Tuning a nanobody against a Microbacterium DUF1653 protein

The target is a DUF1653 domain-containing protein from Microbacterium: MGLPSGAQGGSHRRREDNMDRVIDPRFESRQVTDDEWLIVDHRYGPNDLRGTVACVYRVEDGVVDVVWLRDLPLAGCYQTVFDVLEDIRRFYVHEEHKHLHAV

The starting nanobody, numbered sequentially along its chain: QVQLVESGGGLVQAGGSLRLSCAASGSISSISIMGWYRQAPGKERELVAAIVPQVTPAYYADSVKGRFTISRDNAKNTVYLQMNSLKPEDTAVYYCAALRKSSREFYWGQGTQVTVSS

Backbone model:
């Protein structure tokens, strides 16, 4: 790993403590109201609206509806907010395979 | 193509109020989240407030919580920023911003000056 990041190469002690933990998630559901969530993409800064992926709403039957803030070819209704988040993660893993070696 | 037209800026005494408006026109079905940024002299442009199409506010900067209210009239394709209890540190150019769904690029308004005098 020869990429210089402007920092010294000896600073990694916190990563060792993190080896068996859950991967730092790129996508997060952030609850806005009792029945509403915003899905955010952490590849963007906290004040960058481009990181907004979807709005998710609980409806009367306990399922959730999705309003996409990105143009994604994904479903409009899911059983839970977690299922929305997982579908987004699966989509971007698939997209990353398509683009990984073209960069 | 989307056009954003801002209005409502001006000079106001500390403690006063202003209401900014941002009317969107053009290919508005391509817009997702809208919001207000501000830029004071010598500072970076910062996000002030944002709102989703479902009219739920999605963001307020800590410095404006309880004083500013963002709202959205989807029938008029207009976003408002009600600014109450204004302080001199709120002085800035305020920009309406709208995010394009497909490319995640911003549309920007021309900016409107808000000046709060003590």
């Amino acid at each position: 790993m020869g990429l210089p990041s402007g920092a010294q190469g000896g600073s990694h002690r916190r990563r060792e403590d993190n080896m068996d933990r859950v991967i730092d998630p790129r996508f997060e559901s952030r609850q806005v109201t009792d029945d509403e969530w915003l899905i955010v993409d952490h590849r963007y800064g906290p004040n960058d609206l481009r990181g907004t992926v979807a709005c998710v709403y609980r409806v009367e039957d306990g399922v959730v509806d999705v309003v996409w803030l990105r143009d994604l070819p994904l479903a409009g209704c899911y059983q839970t907010v977690f299922d929305v988040l997982e579908d987004i993660r699966r989509f971007y893993v698939h997209e990353e395979h398509k683009h990984l070696h073209a960069v | 193509q989307v056009q954003l037209v801002e209005s409502g800026g001006g000079l106001v005494q500390a403690g006063g109020s202003l209401r900014l408006s941002c009317a969107a026109s053009g290919s508005i079905s391509s817009i997702s989240i809208m919001g207000w940024y501000r830029q004071a002299p010598g500072k970076e442009r910062e996000l002030v407030a944002a709102i989703v199409p479902q009219v739920t506010p999605a963001y307020y900067a800590d410095s404006v919580k309880g004083r500013f209210t963002i709202s959205r009239d989807n029938a008029k394709n207009t976003v408002y920023l009600q600014m109450n209890s204004l302080k001199p540190e709120d002085t800035a150019v305020y920009y309406c911003a709208a995010l394009r769904k497909s490319s995640r690029e911003f549309y920007w308004g021309q900016g409107t000056q808000v000046t709060v005098s003590s």

All structures and binding changes here are computed predictions, not measurements.

Round 1 makes p.Ile33Leu and p.Val52Asp in the binder. Ile33 rests on target Leu49 and Thr52, and Val52 on target Cys55. Would this variant bind less well than the starting design?

Prediction: Yes, far less well, and the start remains the working design. The variant cannot be placed reliably, so its contacts are unknown. Burying aspartate's charge in a greasy spot is a plausible cause.

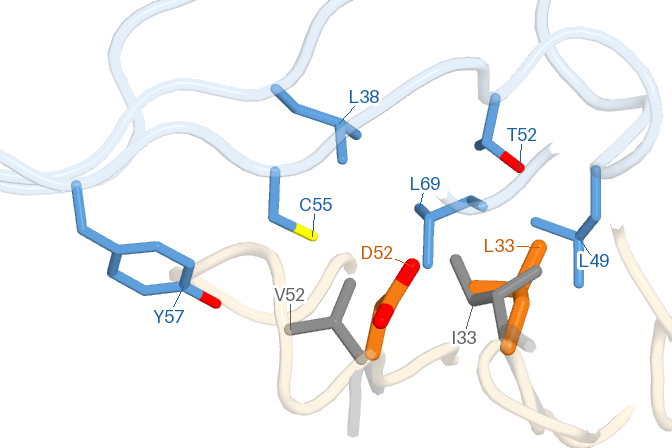
Mutations p.Ile33Leu and p.Val52Asp near target Leu49, Thr52 and Cys55, with old side chains gray, new ones orange and target residues blue. Throughout, dashed lines are the polar contacts of just the one model drawn; the text goes by what most predictions agree on, which may be fewer bonds.

Round 2 replaces two CDR2 prolines: Pro53 lies against target Leu69, while Pro57 only grazes target Val32. Do p.Pro53Leu and p.Pro57Ile bring about stronger binding?

Prediction: Yes, stronger binding results, and both enter the working design. Leu53 finds no lasting partner, but Ile57 settles against target Glu36, Cys55 and Tyr57. This new packing on the target's strands may explain the gain, as may a loop freed from two rigid prolines.

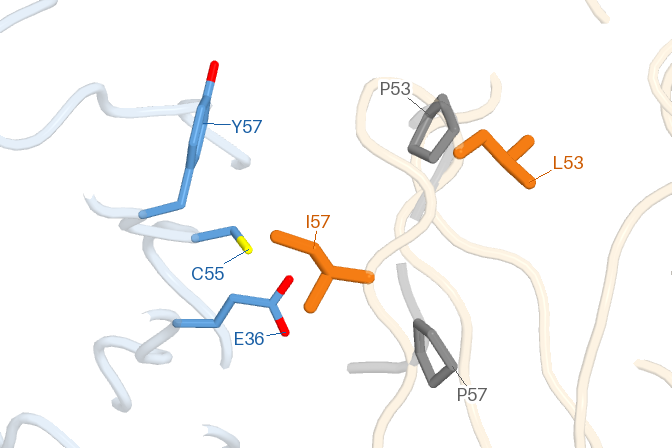
Mutations p.Pro57Ile and p.Pro53Leu, with target Glu36, Cys55 and Tyr57.

Round 3 changes CDR3. Leu99 touches target Leu49 and Arg50, while Arg104 hydrogen-bonds to target Tyr44 and the Arg50 backbone, close to the target's positive Arg70. Can p.Leu99Asp with p.Arg104Glu be regarded as beneficial for engaging the target?

Prediction: No, the pair is detrimental and is dropped. Asp99 keeps only Arg50, and Glu104 loses both hydrogen bonds. Acids look attractive beside arginines, but apparently cannot repay the lost packing and bonds.

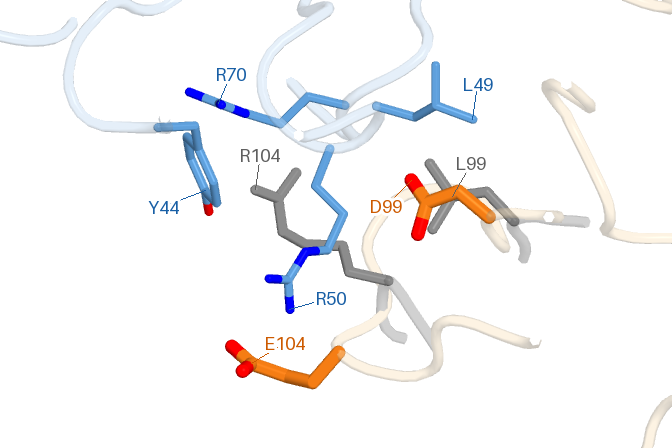
Mutations p.Arg104Glu and p.Leu99Asp, with target Tyr44, Leu49, Arg50 and Arg70.

Round 4 tries p.Val55Ile and p.Ala58Ile. Binder Val55 sits on target Tyr57 and Val67, and Ala58 just brushes target Val32. Does the pair leave binding intact?

Prediction: No, it impairs binding severely, and neither is kept. Each isoleucine touches what its predecessor did, but binder Tyr59 loses its hold on target Leu49 and Thr52. The extra bulk may disturb neighbouring residues, though the contacts hardly explain so large a loss.

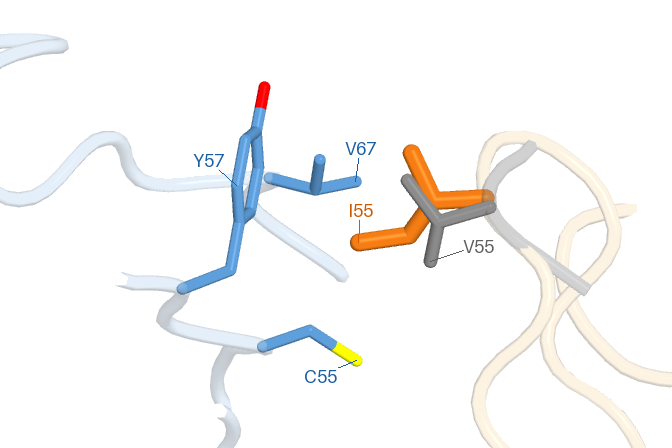
Mutation p.Val55Ile, with target Cys55, Tyr57 and Val67.

Round 5 alters two marginal contacts, binder Ala50 near target Leu49 and binder Ser102 near target Asp71. With p.Ala50Gly and p.Ser102Phe, does the binder become less sticky toward the target?

Prediction: Yes, less sticky, so the working design stands. Phe102 covers target Leu69, Arg70 and Asp71, but binder Lys101 loses its hydrogen bond to the backbone of target Trp68. The ring may displace a useful neighbour, or glycine may loosen CDR2.

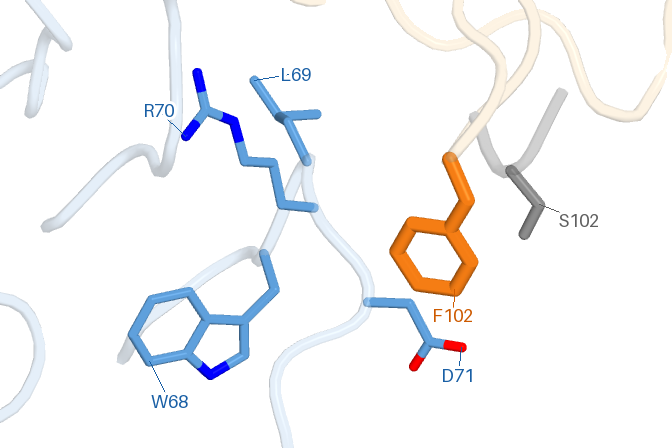
Mutation p.Ser102Phe, with target Trp68, Leu69, Arg70 and Asp71.

Round 6 brings p.Ile57Tyr and p.Ser102Asn. Binder Ile57 lies across target Glu36, Cys55 and Tyr57, while Ser102 scarcely reaches target Asp71. Would this variant bind less well than the working design?

Prediction: Yes, far less well, and it is discarded. The new tyrosine meets target Val32, Glu36 and Leu38, leaving Cys55 and Tyr57. Asn102 gains hydrogen bonds to the target backbone, but binder Tyr59 loses its bond to target Thr52. The large ring may crowd CDR2, although either mutation could be responsible.

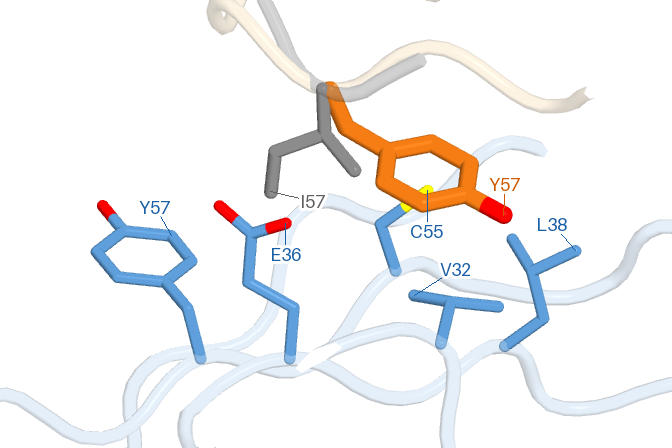
Mutation p.Ile57Tyr, with target Val32, Glu36, Leu38, Cys55 and Tyr57.

Round 7 changes the same Ile57 along with binder Phe106, which leans on target Leu49 and Arg50. Do p.Ile57Asp and p.Phe106Leu strengthen binding?

Prediction: No, binding about matches the working design, which stays. Asp57 hydrogen-bonds to target Tyr57, perhaps offsetting repulsion from target Glu36. Leu106 keeps both of phenylalanine's partners, suggesting that a ring is unnecessary there.

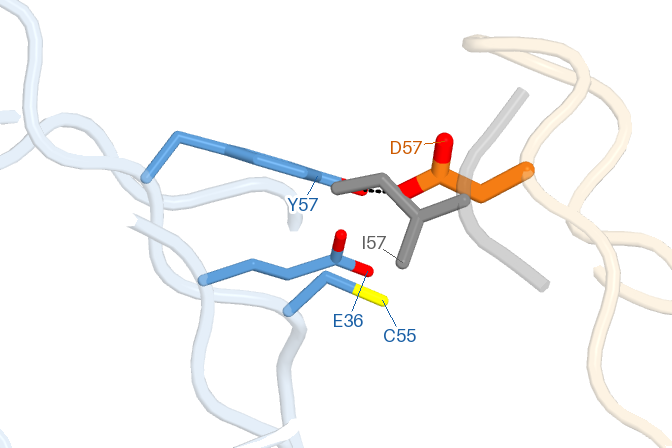
Mutation p.Ile57Asp, with target Glu36, Cys55 and Tyr57.

Round 8 pairs p.Tyr59Leu with p.Ser102Arg. Binder Tyr59 touches target Leu38 and Leu49 and hydrogen-bonds to Thr52, while Ser102 skims target Asp71. Can these mutations be considered beneficial?

Prediction: No, they are strongly detrimental and are left behind. Arg102 forms a salt bridge with Asp71, but Leu59 retains only Leu38. The binder shifts, and its Lys101 loses the bond to target Trp68. The salt bridge seems too little to offset these disruptions.

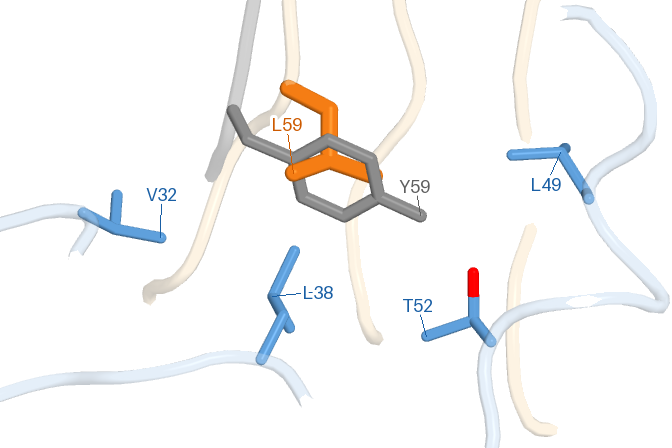
Mutation p.Tyr59Leu, with target Val32, Leu38, Leu49 and Thr52.

Round 9 falls in CDR1, where Ser32 hardly meets target Leu69 and Ile33 now contacts target Leu49 and Leu69. Do p.Ser32Asp and p.Ile33Leu leave binding intact?

Prediction: Yes, and they improve it, so both join the working design. Asp32 presses against Leu69, Leu33 keeps Leu49, and binder Arg104 gains a hydrogen bond to the Leu69 backbone. A closer fit around these target leucines may outweigh the loss of binder Tyr59's bond to target Thr52. Tolerance of Leu33 also points to Asp52 as the problem in round 1.

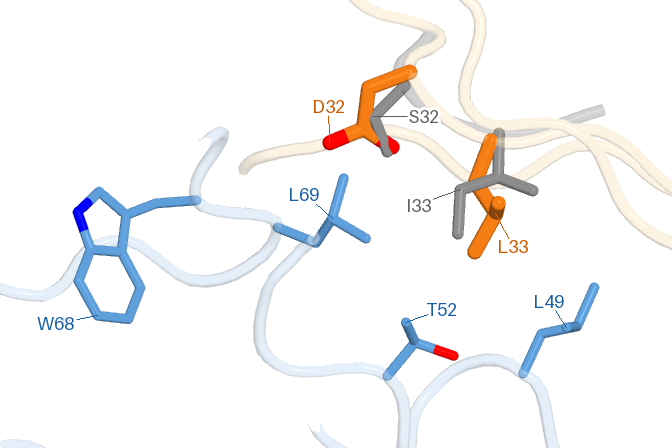
Mutations p.Ile33Leu and p.Ser32Asp, with target Leu49, Thr52, Trp68 and Leu69.

Round 10 introduces p.Leu33Val and p.Tyr59Arg. Binder Leu33 rests on target Leu49, and Tyr59 on target Leu38. Does the binder become less sticky?

Prediction: Yes, far less sticky, and neither is adopted. No dependable arrangement of the complex emerges to explain why. Valine may be too short to pack well, or charged arginine may suit Leu38 poorly.

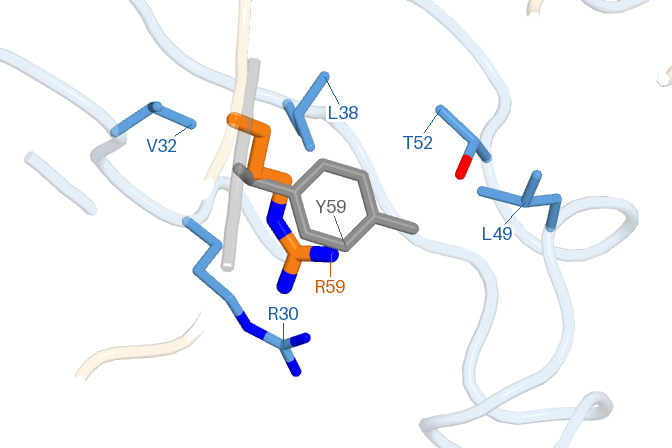
Mutation p.Tyr59Arg, with target Arg30, Val32, Leu38, Leu49 and Thr52.

Round 11 makes p.Ser30Gly and p.Gln54Glu. Binder Ser30 has no consistent partner, and Gln54 touches target Val67. Would this variant bind less well than the working design?

Prediction: No, about as well, and the working design is unchanged. Gly30 still has no partner and Glu54 still meets Val67, probably through the carbon stem that glutamine and glutamate share.

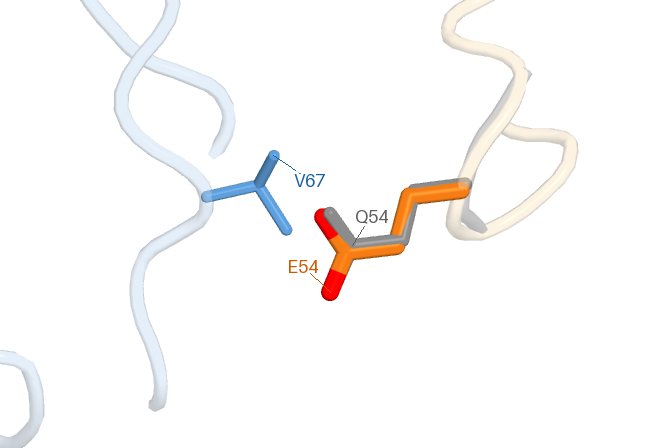
Mutation p.Gln54Glu, with target Val67.

Round 12 combines p.Ile57Asp and p.Tyr59Arg. Binder Ile57 spans target Glu36, Cys55 and Tyr57, with binder Tyr59 nearby on target Leu38. Does stronger binding result?

Prediction: No, binding weakens sharply and the pair is rejected. The binder's placement is too uncertain to read contacts from. Since Asp57 is tolerated in round 7 and Arg59 also features in round 10's loss, replacing the tyrosine is the likelier cause.

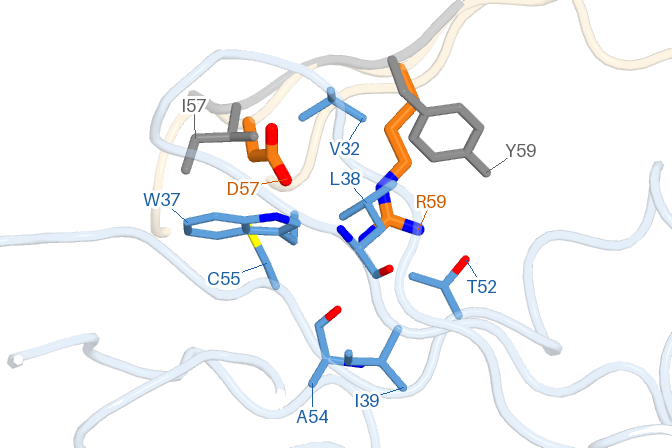
Mutations p.Tyr59Arg and p.Ile57Asp, with target Val32, Leu38, Thr52 and Cys55.

Round 13 shrinks binder Thr56, which now lacks a stable target contact, and Phe106, which lies on target Leu49 and Arg50. Can p.Thr56Gly and p.Phe106Val be regarded as beneficial?

Prediction: Yes, they are beneficial, and both are carried forward. Gly56 adds no contact and Val106 keeps only Arg50, so the gain looks indirect. Binder Tyr59 regains its bond to target Thr52, and binder Leu33 and Val52 reach target Leu69 and Val67 respectively. Smaller residues may let the loops settle more comfortably.

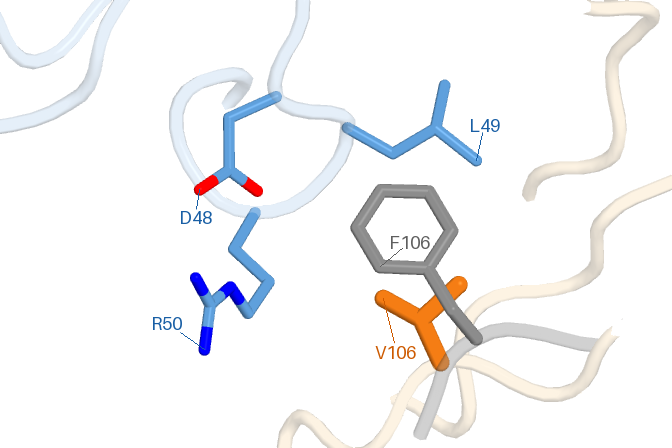
Mutation p.Phe106Val, with target Asp48, Leu49 and Arg50.

Round 14 lengthens two side chains with p.Asp32Glu and p.Val106Leu. Binder Asp32 now only grazes target Leu69, and Val106 touches target Arg50. Is binding left intact?

Prediction: Yes, essentially untouched, and neither is retained. Glu32 reaches target Val67 and Leu69, and Leu106 adds target Leu49 just as binder Leu99 loses it. Some packing appears simply to change hands.

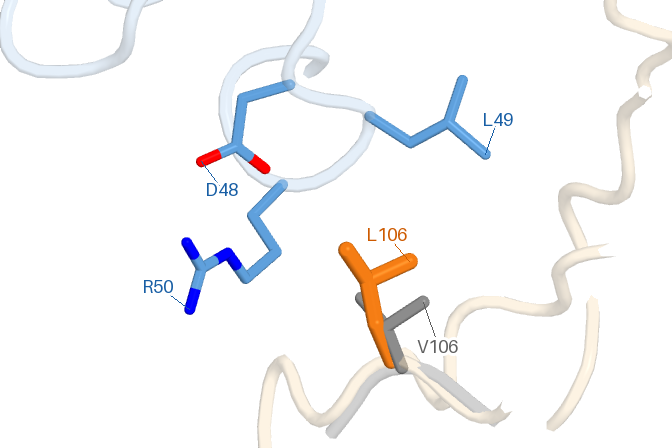
Mutation p.Val106Leu, with target Asp48, Leu49 and Arg50.

Round 15 concerns binder Gln54, on target Val67, and binder Leu99, on target Leu49 and Arg50. With p.Gln54Glu and p.Leu99Gly, does the binder become less sticky?

Prediction: Yes, much less sticky, and the pair is set aside. Glu54 keeps Val67, but Gly99 has no side chain to reach either former partner. Because Glu54 looks harmless in round 11, the missing leucine probably accounts for the loss.

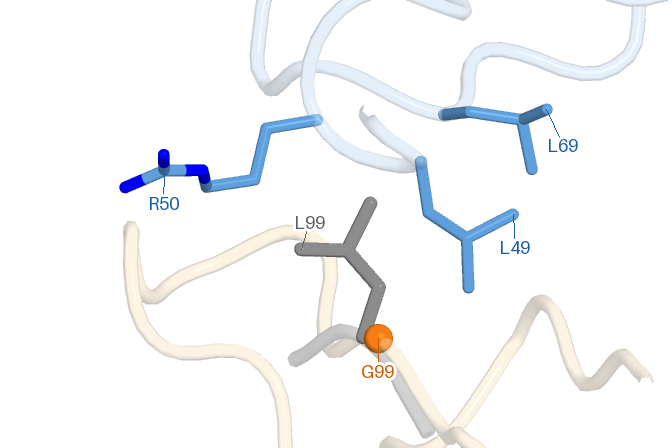
Mutation p.Leu99Gly, with target Leu49, Arg50 and Leu69.

Round 16 tries p.Gln54Ala and p.Arg104Leu. Binder Gln54 meets target Val67, while Arg104 hydrogen-bonds to target Tyr44 and lies against target Arg70. Would this variant bind less well than the working design?

Prediction: No, about as well, so the working design stays. Ala54 still reaches Val67, and Leu104 rests along target Arg50 and Arg70. Added packing and relief from charge repulsion may balance the lost hydrogen bond.

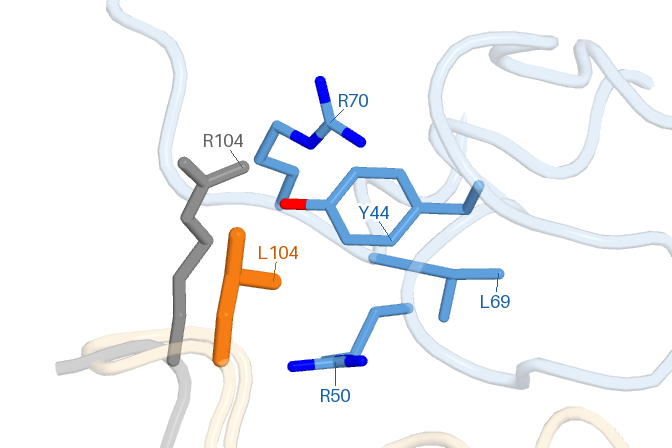
Mutation p.Arg104Leu, with target Tyr44, Arg50, Leu69 and Arg70.

The best design overall comes from round 13 and carries p.Ser32Asp, p.Ile33Leu, p.Pro53Leu, p.Thr56Gly, p.Pro57Ile and p.Phe106Val. It is predicted to bind far better than the start, with a confidently modelled interface.

Its sequence is: QVQLVESGGGLVQAGGSLRLSCAASGSISSIDLMGWYRQAPGKERELVAAIVLQVGIAYYADSVKGRFTISRDNAKNTVYLQMNSLKPEDTAVYYCAALRKSSREVYWGQGTQVTVSS

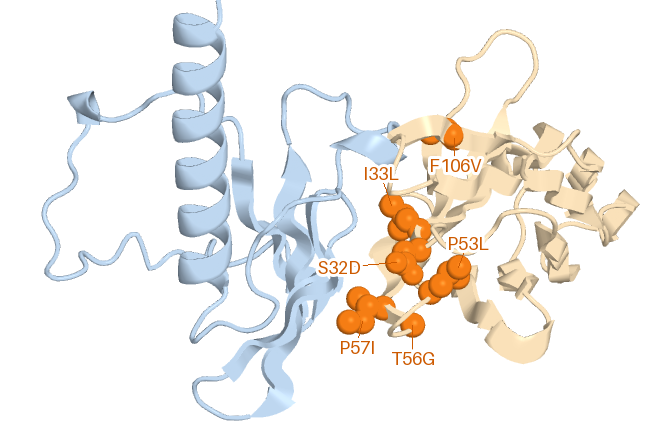
The whole final complex, with the target pale blue, the binder pale orange and side chains that differ from the start as orange spheres.

What does this target want from a binder? The mutations come in pairs, so lessons about single positions are inferences, but the predictions favor close packing around target Leu49 and Arg50. Binder Leu33 and Leu99 supply it, with framework Tyr37 and Leu47 also hydrogen-bonding to target Asn47. Leucine looks especially valuable at 99, while valine or leucine suffices at 106.

Against the target's strands, the predictions favor hydrophobic valines at binder positions 52 and 55, and isoleucine at 57, where aspartate can also be tolerated. Binder Tyr59 offers a ring to target Leu38 and a hydrogen bond to target Thr52, and every variant lacking it is predicted to bind far less well. Binder Lys101 holds the backbone of target Trp68, while binder positions 32 and 54 look forgiving and 104 accepts arginine or leucine.

The predictions argue against aspartate at binder position 52, extra bulk at 55 and 58 together, a large ring at 57, and paired acids at 99 and 104. They also favor leaving Ser102 small: each larger replacement gains contacts of its own, yet belongs to a variant with weaker predicted binding.